Client: The target is the UPF0102 protein DDW86_08000 from a Clostridiales bacterium.

Target sequence: MNQRKGENRILSTYRRELGKWGEEQACQYLIRQGYRIVYRNYRCPFGEVDIIASGEDQLVFAEVKTRTSTAFGTPAQAVNRKKQSRYRKAALCFLQDRHWKNASCRFDILEVFVRPDSSFHIHHIPNAYGV

Starting minibinder sequence: MTEAERVRALAERAARRVLPRLRRRRRRVTIDPVFVIPGPDPNTYYVMVMAKDDDGRPLPFFGKIRYDDGRPPTVRSFTIDPPFRLR

Backbone model:
């Protein structure tokens, strides 16, 4: 087996663990901001949502993006319409599952930027669906 | 009554007007119920209309409603995507 396959497995494991860590930091951030975490990693046949939180009489459906690159590499606005459609459908499925016909809702993005020294910060974009 | 409650009622009425087109493919399609979430623009909501297929299985239709404020408010446009099949 060549060395490249072993390296790809290591990188894949690293990315998965980094994503889990970033999601945890995003949850802790929301808790510190006064939100209650209602559900994590909600999935339905039509899409998924990373974090569902409640606060100030709203449900917040949040996408978490964990990044290690510089500010020039990957703008958050590279979201395609297909991804946005998946998040909206999952949110609607969640409301249906809970029978919450009249819930006030919004969609947020939480960008978790991780520096090489393991420090991080979170950029919270409320109401991130701009069109 | 909240904004979401008003919009859900509008969307439910609009869905009943669209259902005959959808029902040409289904013999027993009923609405049960409609869910809405805010869209990106004022007076715009994304919609899910829950229905059932011929076998009684849940069949969601996704769409969008735009409305004009008024007494009563009126539907400016209502669109439903083609149904997704749960197979």
């Amino acid at each position: 087996m060549n060395q490249r396959k072993g390296e790809n497995r290591i990188l894949s494991t690293y990315r998965r663990e980094l994503g889990k860590w970033g999601e945890e930091q995003a949850c802790q951030y929301l808790i510190r901001q006064g939100y209650r975490i209602v559900y994590r990693n909600y999935r339905c046949p039509f899409g998924e949502v990373d974090i569902i939180a409640s606060g100030e009489d709203q449900l917040v459906f949040a996408e978490v993006k964990t990044r290690t690159s510089t500010a020039f590499g990957t703008p958050a606005q590279a979201v395609n319409r297909k991804k946005q459609s998946r998040y909206r459908k999952a949110a609607l499925c969640f409301l249906q599952d809970r029978h919450w016909k009249n819930a006030s809702c919004r969609f947020d993005i939480l960008e978790v930027f991780v520096r090489p020294d393991s420090s991080f910060h979170i950029h919270h974009i409320p109401n991130a669906y701009g069109v | 009554m909240t904004e979401a409650e008003r919009v859900r009622a509008l969307a439910e009425r609009a869905a009943r007007r669209v259902l005959p087109r959808l029902r040409r493919r289904r013999r027993r399609v009923t609405i049960d119920p409609v869910f809405v979430i805010p869209g990106p623009d004022p007076n715009t909501y994304y919609v899910m209309v829950m229905a059932k297929d011929d076998d009684g299985r849940p069949l969601p239709f996704f769409g969008k409603i735009r409305y004009d404020d008024g007494r009563p408010p009126t539907v400016r446009s209502f669109t439903i995507d083609p149904p997704f099949r749960l197979r």

Consultant: All structures here are computed models of binder and target together, and every binding outcome is predicted from them rather than measured.

Client: What happens when the binder takes p.Pro38Arg/p.Thr79Asp?

Consultant: Predicted affinity rises sharply, and this becomes the working design. Pro38, in the binder's first strand, rested against target Cys105; Arg38 makes no lasting contact, nor does either residue at 79. Nearby, binder Val36 gains a backbone hydrogen bond to target Lys101. Proline lacks a backbone NH, so removing it may help the strand pair with the target, though neither mutation can take sole credit.

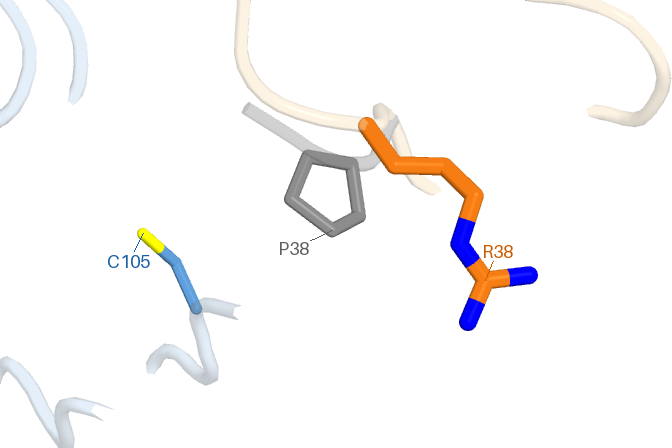
The p.Pro38Arg site beside target Cys105, with the old side chain gray, the new one orange and target residues blue. Only one of the repeated predictions is pictured each time, with dashes for its possible hydrogen bonds; some don't hold up in repeat predictions, and the text doesn't count them.

Client: What about p.Asp81Tyr?

Consultant: Predicted affinity falls steeply. Asp81, in a binder loop, forms a salt bridge with target Lys89, while the uncharged tyrosine finds no stable partner. Losing that charge pair may be costly in this setting. Asp81 stays.

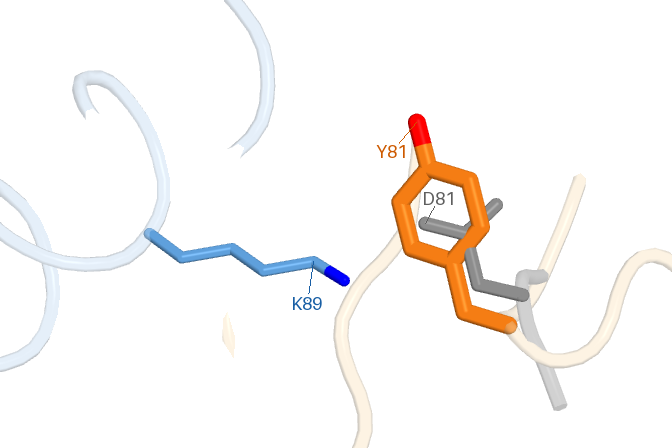
The p.Asp81Tyr site with target Lys89.

Client: And p.Pro33Arg/p.Tyr46Leu?

Consultant: There is a large fall in predicted affinity, and the binder has no reliable placement. In the working design, loop residue Pro33 touches target Lys101, and Tyr46, in the second strand, lies against target Arg88. A positive charge near the lysine or the loss of the ring could be responsible.

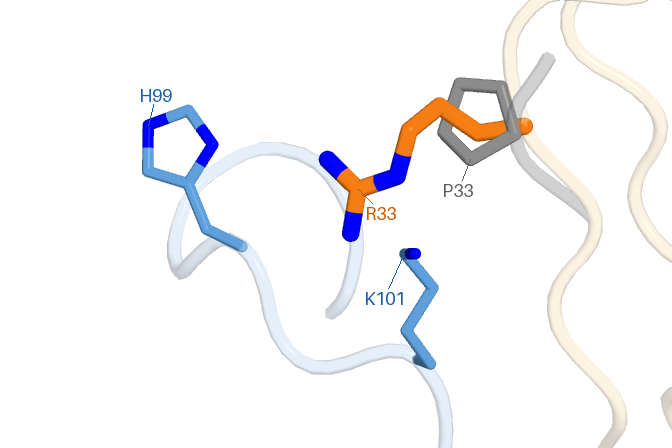
The p.Pro33Arg variant laid onto the earlier pose, near target His99 and Lys101.

Client: How does p.Tyr46Leu/p.Met48Ala fare?

Consultant: Predicted affinity drops far, with the docking again uncertain. Met48 normally reaches from the second strand to Leu92, Cys93 and Gln96 on the target helix. Alanine is probably too short to cover them, but the ring beside target Arg88 disappears too, so the effects cannot be separated.

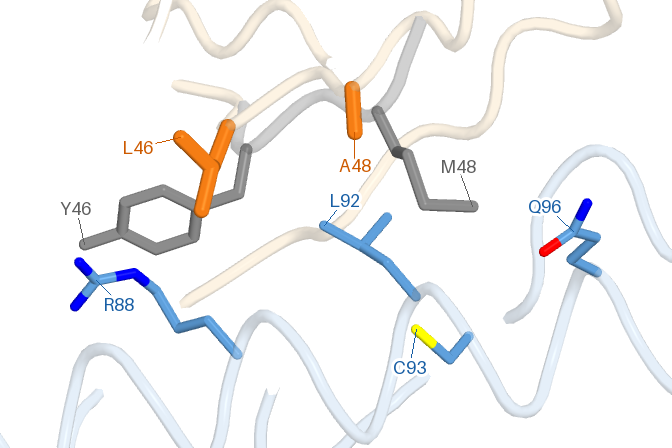
The p.Tyr46Leu/p.Met48Ala variant laid onto the earlier pose, with target Arg88, Leu92, Cys93 and Gln96.

Client: What does p.Phe35Thr/p.Phe84Ser do?

Consultant: It sends predicted affinity sharply down. Phe35, in the first strand, spans target Leu95, Gln96, Trp100 and Lys101. Threonine touches Leu92 and Leu95 and hydrogen-bonds to Gln96, but no longer reaches Trp100 or Lys101. Binder position 84 has no persistent contact before or after, so the lost ring at 35 is the likelier cause.

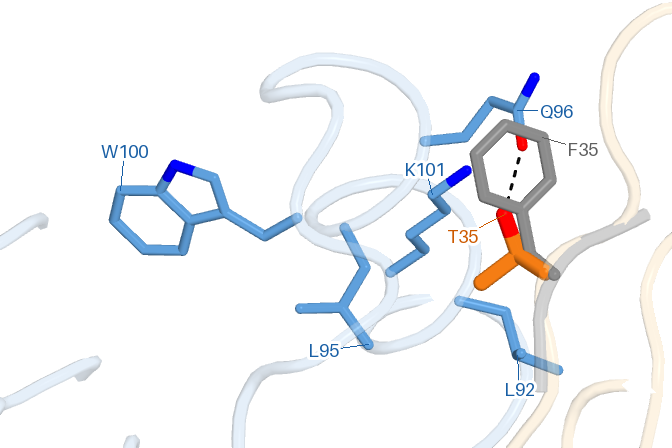
The p.Phe35Thr site with target Leu92, Leu95, Gln96, Trp100 and Lys101.

Client: Then p.Phe35Glu/p.Ile37Val?

Consultant: Predicted affinity falls heavily, and no dependable binding mode emerges. Ile37, on the same face of the strand as Phe35, sits among target Leu92, Leu95, Cys105 and Phe107. Shortening it while putting a charge at 35 plausibly spoils a largely hydrophobic fit.

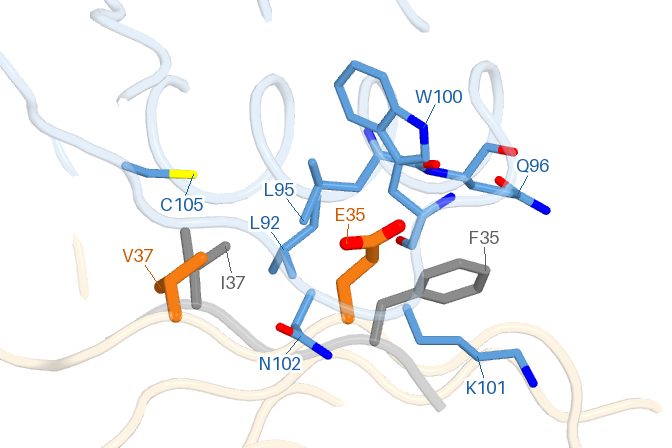
The p.Phe35Glu/p.Ile37Val variant laid onto the earlier pose, with target residues including Leu92, Leu95, Trp100 and Cys105.

Client: What comes of p.Arg8Ser/p.Gly39Met?

Consultant: Predicted affinity rises, and both mutations join the working design. Serine gives up the contact between Arg8, in the binder's first helix, and the likewise positive target Lys101. Met39, in the loop after the first strand, reaches target Phe107, which glycine did not. New backbone hydrogen bonds link binder Val36 to target Ala103, and binder Arg38 to Ala103 and Cys105. Less repulsion, added hydrophobic contact and longer strand pairing could all contribute.

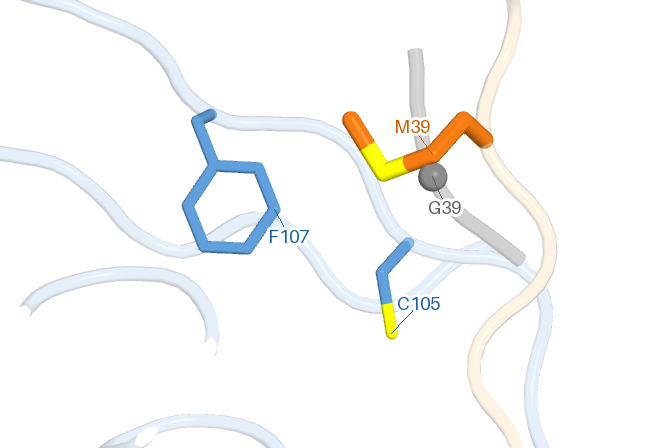
The p.Gly39Met site, with the old binder laid onto the new pose, beside target Cys105 and Phe107.

Client: How about p.Val36Tyr/p.Phe62Gln?

Consultant: Predicted affinity plunges, leaving the binder's position unresolved. Val36 pairs through its backbone with target Lys101 and Ala103 and touches Asn102. Phe62, in the third strand, nestles against target Phe46, Lys89 and Leu92. Tyrosine might disturb the pairing, or polar glutamine might be a poor substitute for that ring.

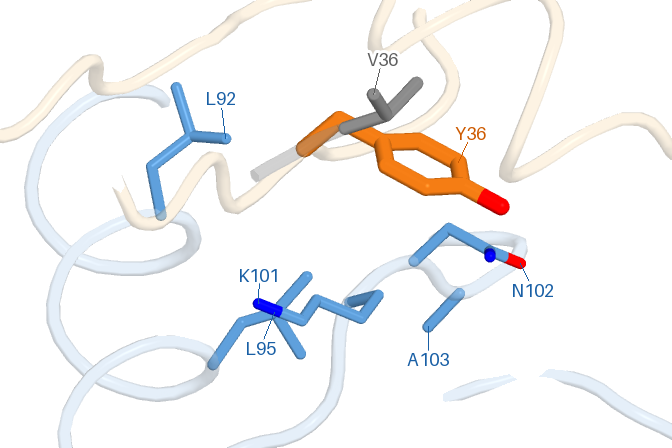
The p.Val36Tyr variant laid onto the earlier pose, with target Leu92, Leu95, Lys101, Asn102 and Ala103.

Client: What does p.Asp81Tyr do in the present working design?

Consultant: Predicted affinity is essentially unchanged, and Asp81 is retained. Here the aspartate touches target Phe46 as well as bridging to Lys89; tyrosine loses the bridge but keeps the Phe46 contact. That contact, or the longer strand pairing, may cushion a loss that was severe earlier. The same mutation can behave differently as its surroundings change.

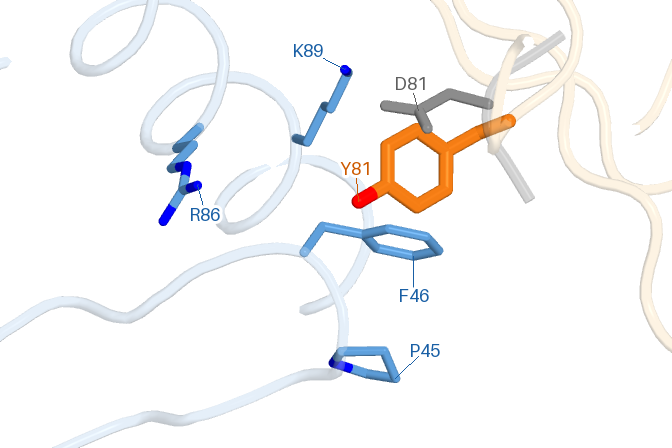
The p.Asp81Tyr site with target Pro45, Phe46, Arg86 and Lys89.

Client: And p.Tyr46Phe/p.Pro83Ala?

Consultant: Predicted affinity holds about level, so neither is adopted. Phenylalanine lies against target Arg88 as tyrosine does, suggesting that the hydroxyl is dispensable. Binder loop position 83 makes no regular contact with either side chain in this comparison.

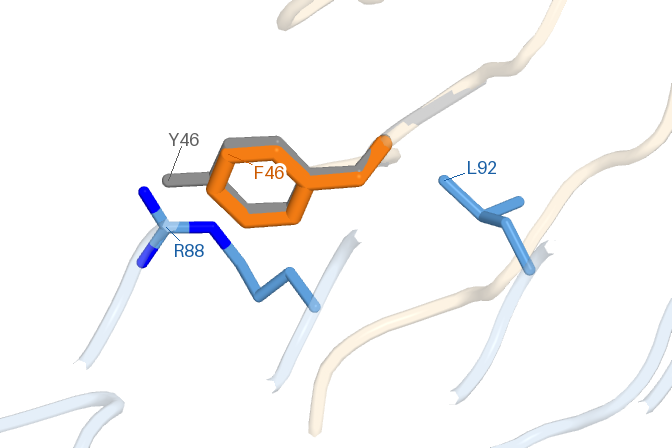
The p.Tyr46Phe site with target Arg88 and Leu92.

Client: What is the result of p.Ala4Phe?

Consultant: It brings a rise in predicted affinity and is carried into the working design. Both residues touch target Asn102 from the binder's first helix. The ring may cover more of that surface, but with no new partner, the contacts explain little of the gain.

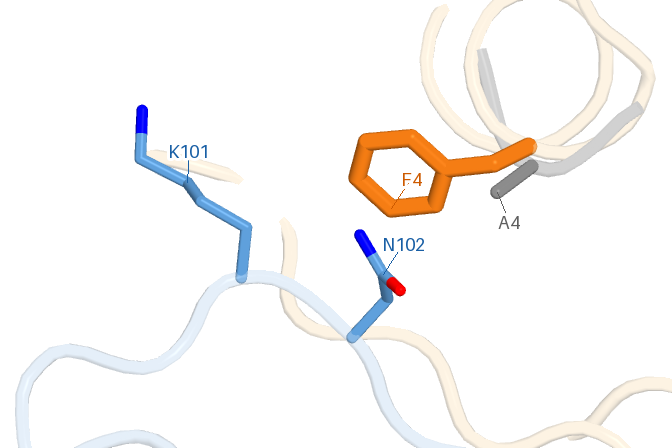
The p.Ala4Phe site with target Lys101 and Asn102.

Client: How does p.Tyr46Val compare?

Consultant: Predicted affinity falls. Valine still touches target Arg88 and adds Leu92, but elsewhere binder Ile37 loses target Phe107, and binder Pro83, which by now touches target Pro45 and Phe46, loses both. Other new contacts do not compensate. A flat aromatic ring probably suits the arginine better than a small branched side chain.

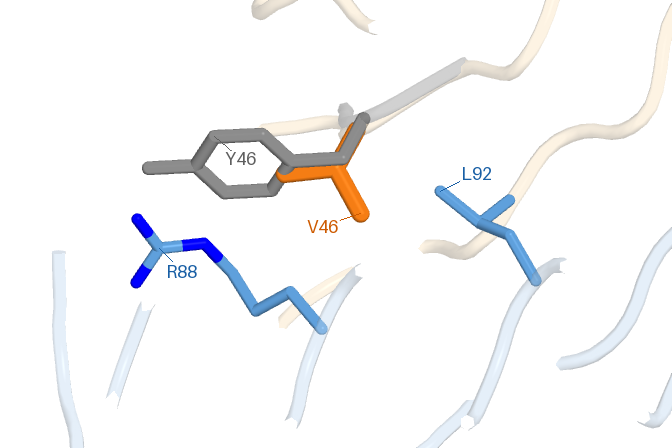
The p.Tyr46Val site with target Arg88 and Leu92.

Client: What about p.Ile37Val/p.Phe62Met?

Consultant: Predicted affinity goes down. Val37 keeps target Leu92 and Cys105 and adds Ala91, but lets go of Arg88, Leu95 and Phe107. Met62 preserves the phenylalanine's partners, target Phe46, Lys89 and Leu92. The contacts point toward position 37, though this pair cannot settle it.

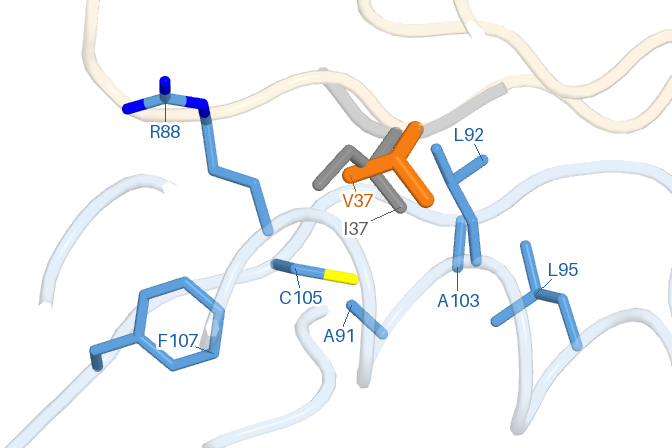
The p.Ile37Val site with target Arg88, Ala91, Leu92, Leu95, Ala103, Cys105 and Phe107.

Client: And p.Met48Asp?

Consultant: The fall in predicted affinity is large, and the complex cannot be modeled with confidence. A short, charged side chain replaces the methionine covering target Leu92, Cys93 and Gln96. Burying a carboxylate there would likely be costly, and this mutation alone is enough to cause the fall.

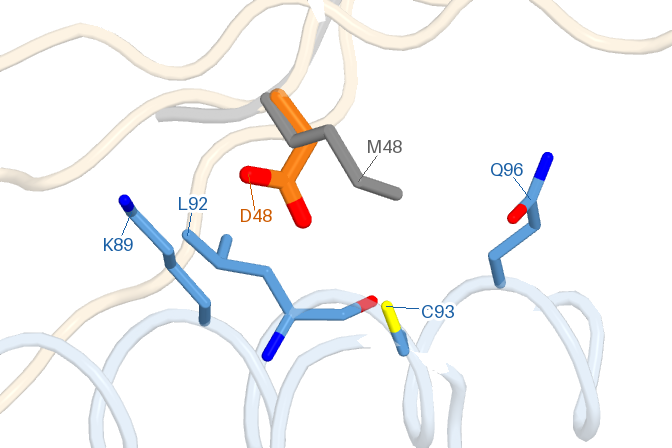
The p.Met48Asp variant laid onto the earlier pose, with target Lys89, Leu92, Cys93 and Gln96.

Client: What does p.Ile37Val do by itself?

Consultant: Predicted affinity falls. Valine retains target Leu92, Leu95 and Cys105 but misses Arg88 and Phe107. Isoleucine's extra carbon seems to help fill the space between the target's helix and strand. This mutation could also account for the fall seen when it accompanied p.Phe62Met.

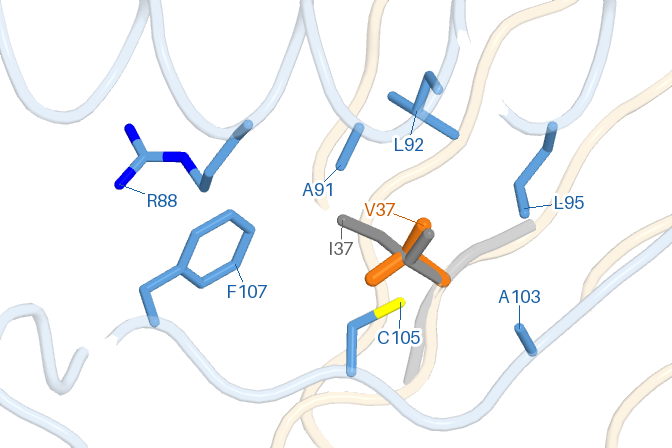
The p.Ile37Val site with target residues including Arg88, Leu92, Leu95, Cys105 and Phe107.

Client: How does p.Arg38Asn turn out?

Consultant: Predicted affinity declines. Asparagine keeps the backbone hydrogen bonds to target Ala103 and Cys105 and even adds a hydrogen bond to Ser104. However, binder Ile37 slips from target Phe107, and binder Pro83 from Pro45 and Phe46. The local contacts do not explain arginine's advantage.

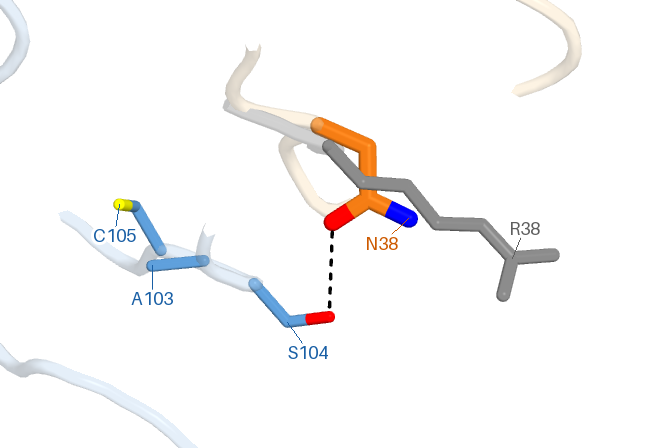
The p.Arg38Asn site with target Ala103, Ser104 and Cys105.

Client: What follows from p.Phe4Trp/p.Tyr46Arg?

Consultant: Predicted affinity drops sharply. Trp4 keeps target Asn102 and adds Ala103. Arg46 hydrogen-bonds to the backbone of target Val131, but brings its positive charge close to target Arg88. Repulsion in place of an aromatic contact is a plausible cause, although the tryptophan may contribute.

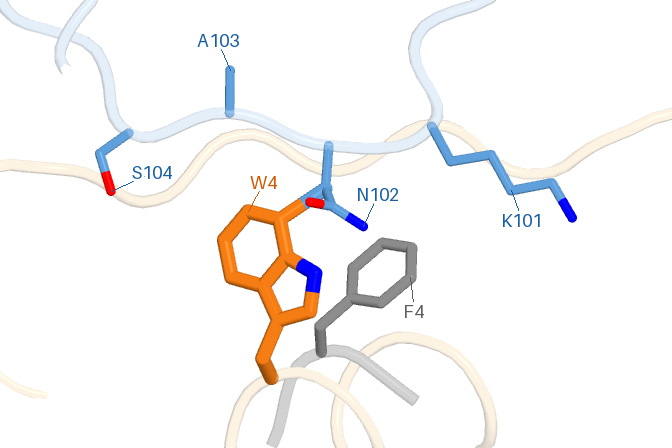
The p.Phe4Trp site with target Lys101, Asn102, Ala103 and Ser104.

Client: And p.Pro33Leu/p.Ile37Ser?

Consultant: Predicted affinity falls a long way, with no trustworthy arrangement of the complex. Pro33 only grazes target Lys101, whereas Ile37 contacts target Arg88, Leu92, Leu95, Cys105 and Phe107. Since even valine is worse at 37, small, polar serine is the stronger suspect, though the loop change may matter too.

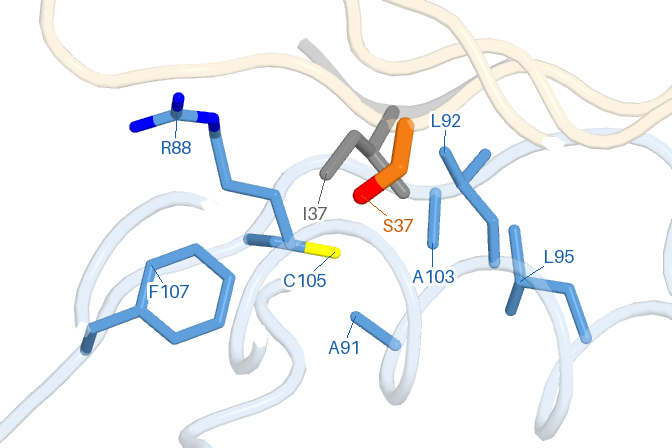
The p.Ile37Ser variant laid onto the earlier pose, with target residues including Arg88, Leu92, Leu95, Cys105 and Phe107.

Client: What about p.Arg38Val?

Consultant: Predicted affinity falls steeply. Valine preserves the backbone bonds to target Ala103 and Cys105 and touches Ser104, while binder Pro83 loses target Pro45 and Phe46. As with asparagine, intact strand pairing is not enough. Arginine's length or charge may matter, but the contacts do not show how.

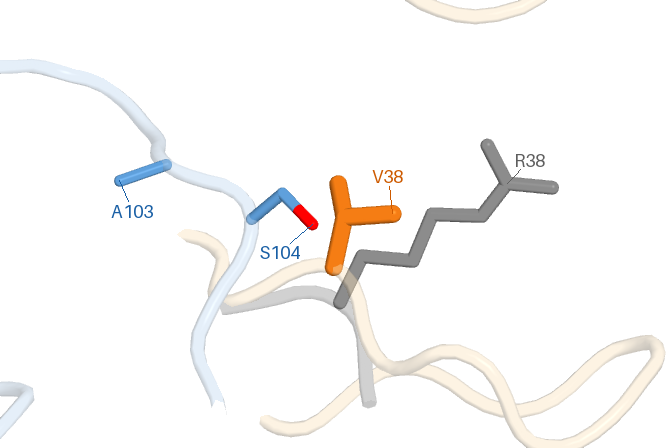
The p.Arg38Val site with target Ala103 and Ser104.

Client: Which design is best overall, and what does this target want?

Consultant: The best carries p.Ala4Phe/p.Arg8Ser/p.Pro38Arg/p.Gly39Met/p.Thr79Asp. Its predicted affinity is far above that of the starting binder, and its interface is modeled with confidence.

Final sequence: MTEFERVSALAERAARRVLPRLRRRRRRVTIDPVFVIRMPDPNTYYVMVMAKDDDGRPLPFFGKIRYDDGRPPTVRSFDIDPPFRLR

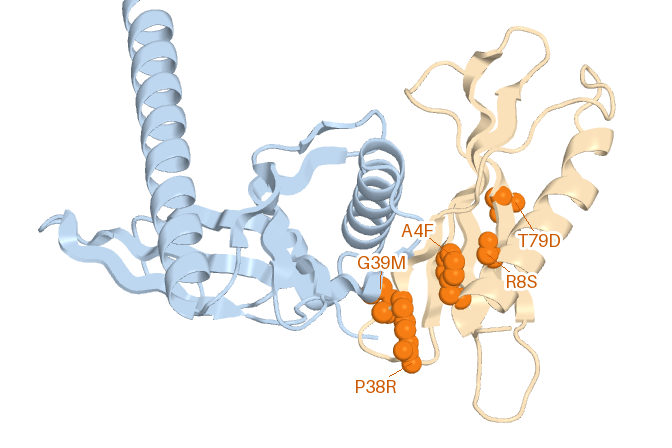
The whole final complex, with the target pale blue, the binder pale orange and side chains that differ from the start as orange spheres.

The predictions favor a binder strand that pairs, through the backbone of residues 36 and 38, with target Lys101, Ala103 and Cys105. At binder position 38 they prefer arginine to asparagine or valine, and the design improves when proline leaves it, alongside a change at 79.

They also favor large hydrophobic side chains along the target helix: binder Phe35 toward Leu95 and Trp100, Ile37 between Leu92 and Phe107, and Met48 over Leu92 and Cys93. Binder position 46 does best with an aromatic ring against target Arg88, and Phe62 covers target Phe46 and Leu92, though its role is never isolated. At the edges, phenylalanine at binder position 4 helps, Ser8 and Met39 help as a pair, and the value of Asp81's salt bridge to target Lys89 depends on context.

The predictions argue against shrinking the central side chains or making them polar or charged, and more tentatively against placing positive charge beside target Arg88 or Lys101.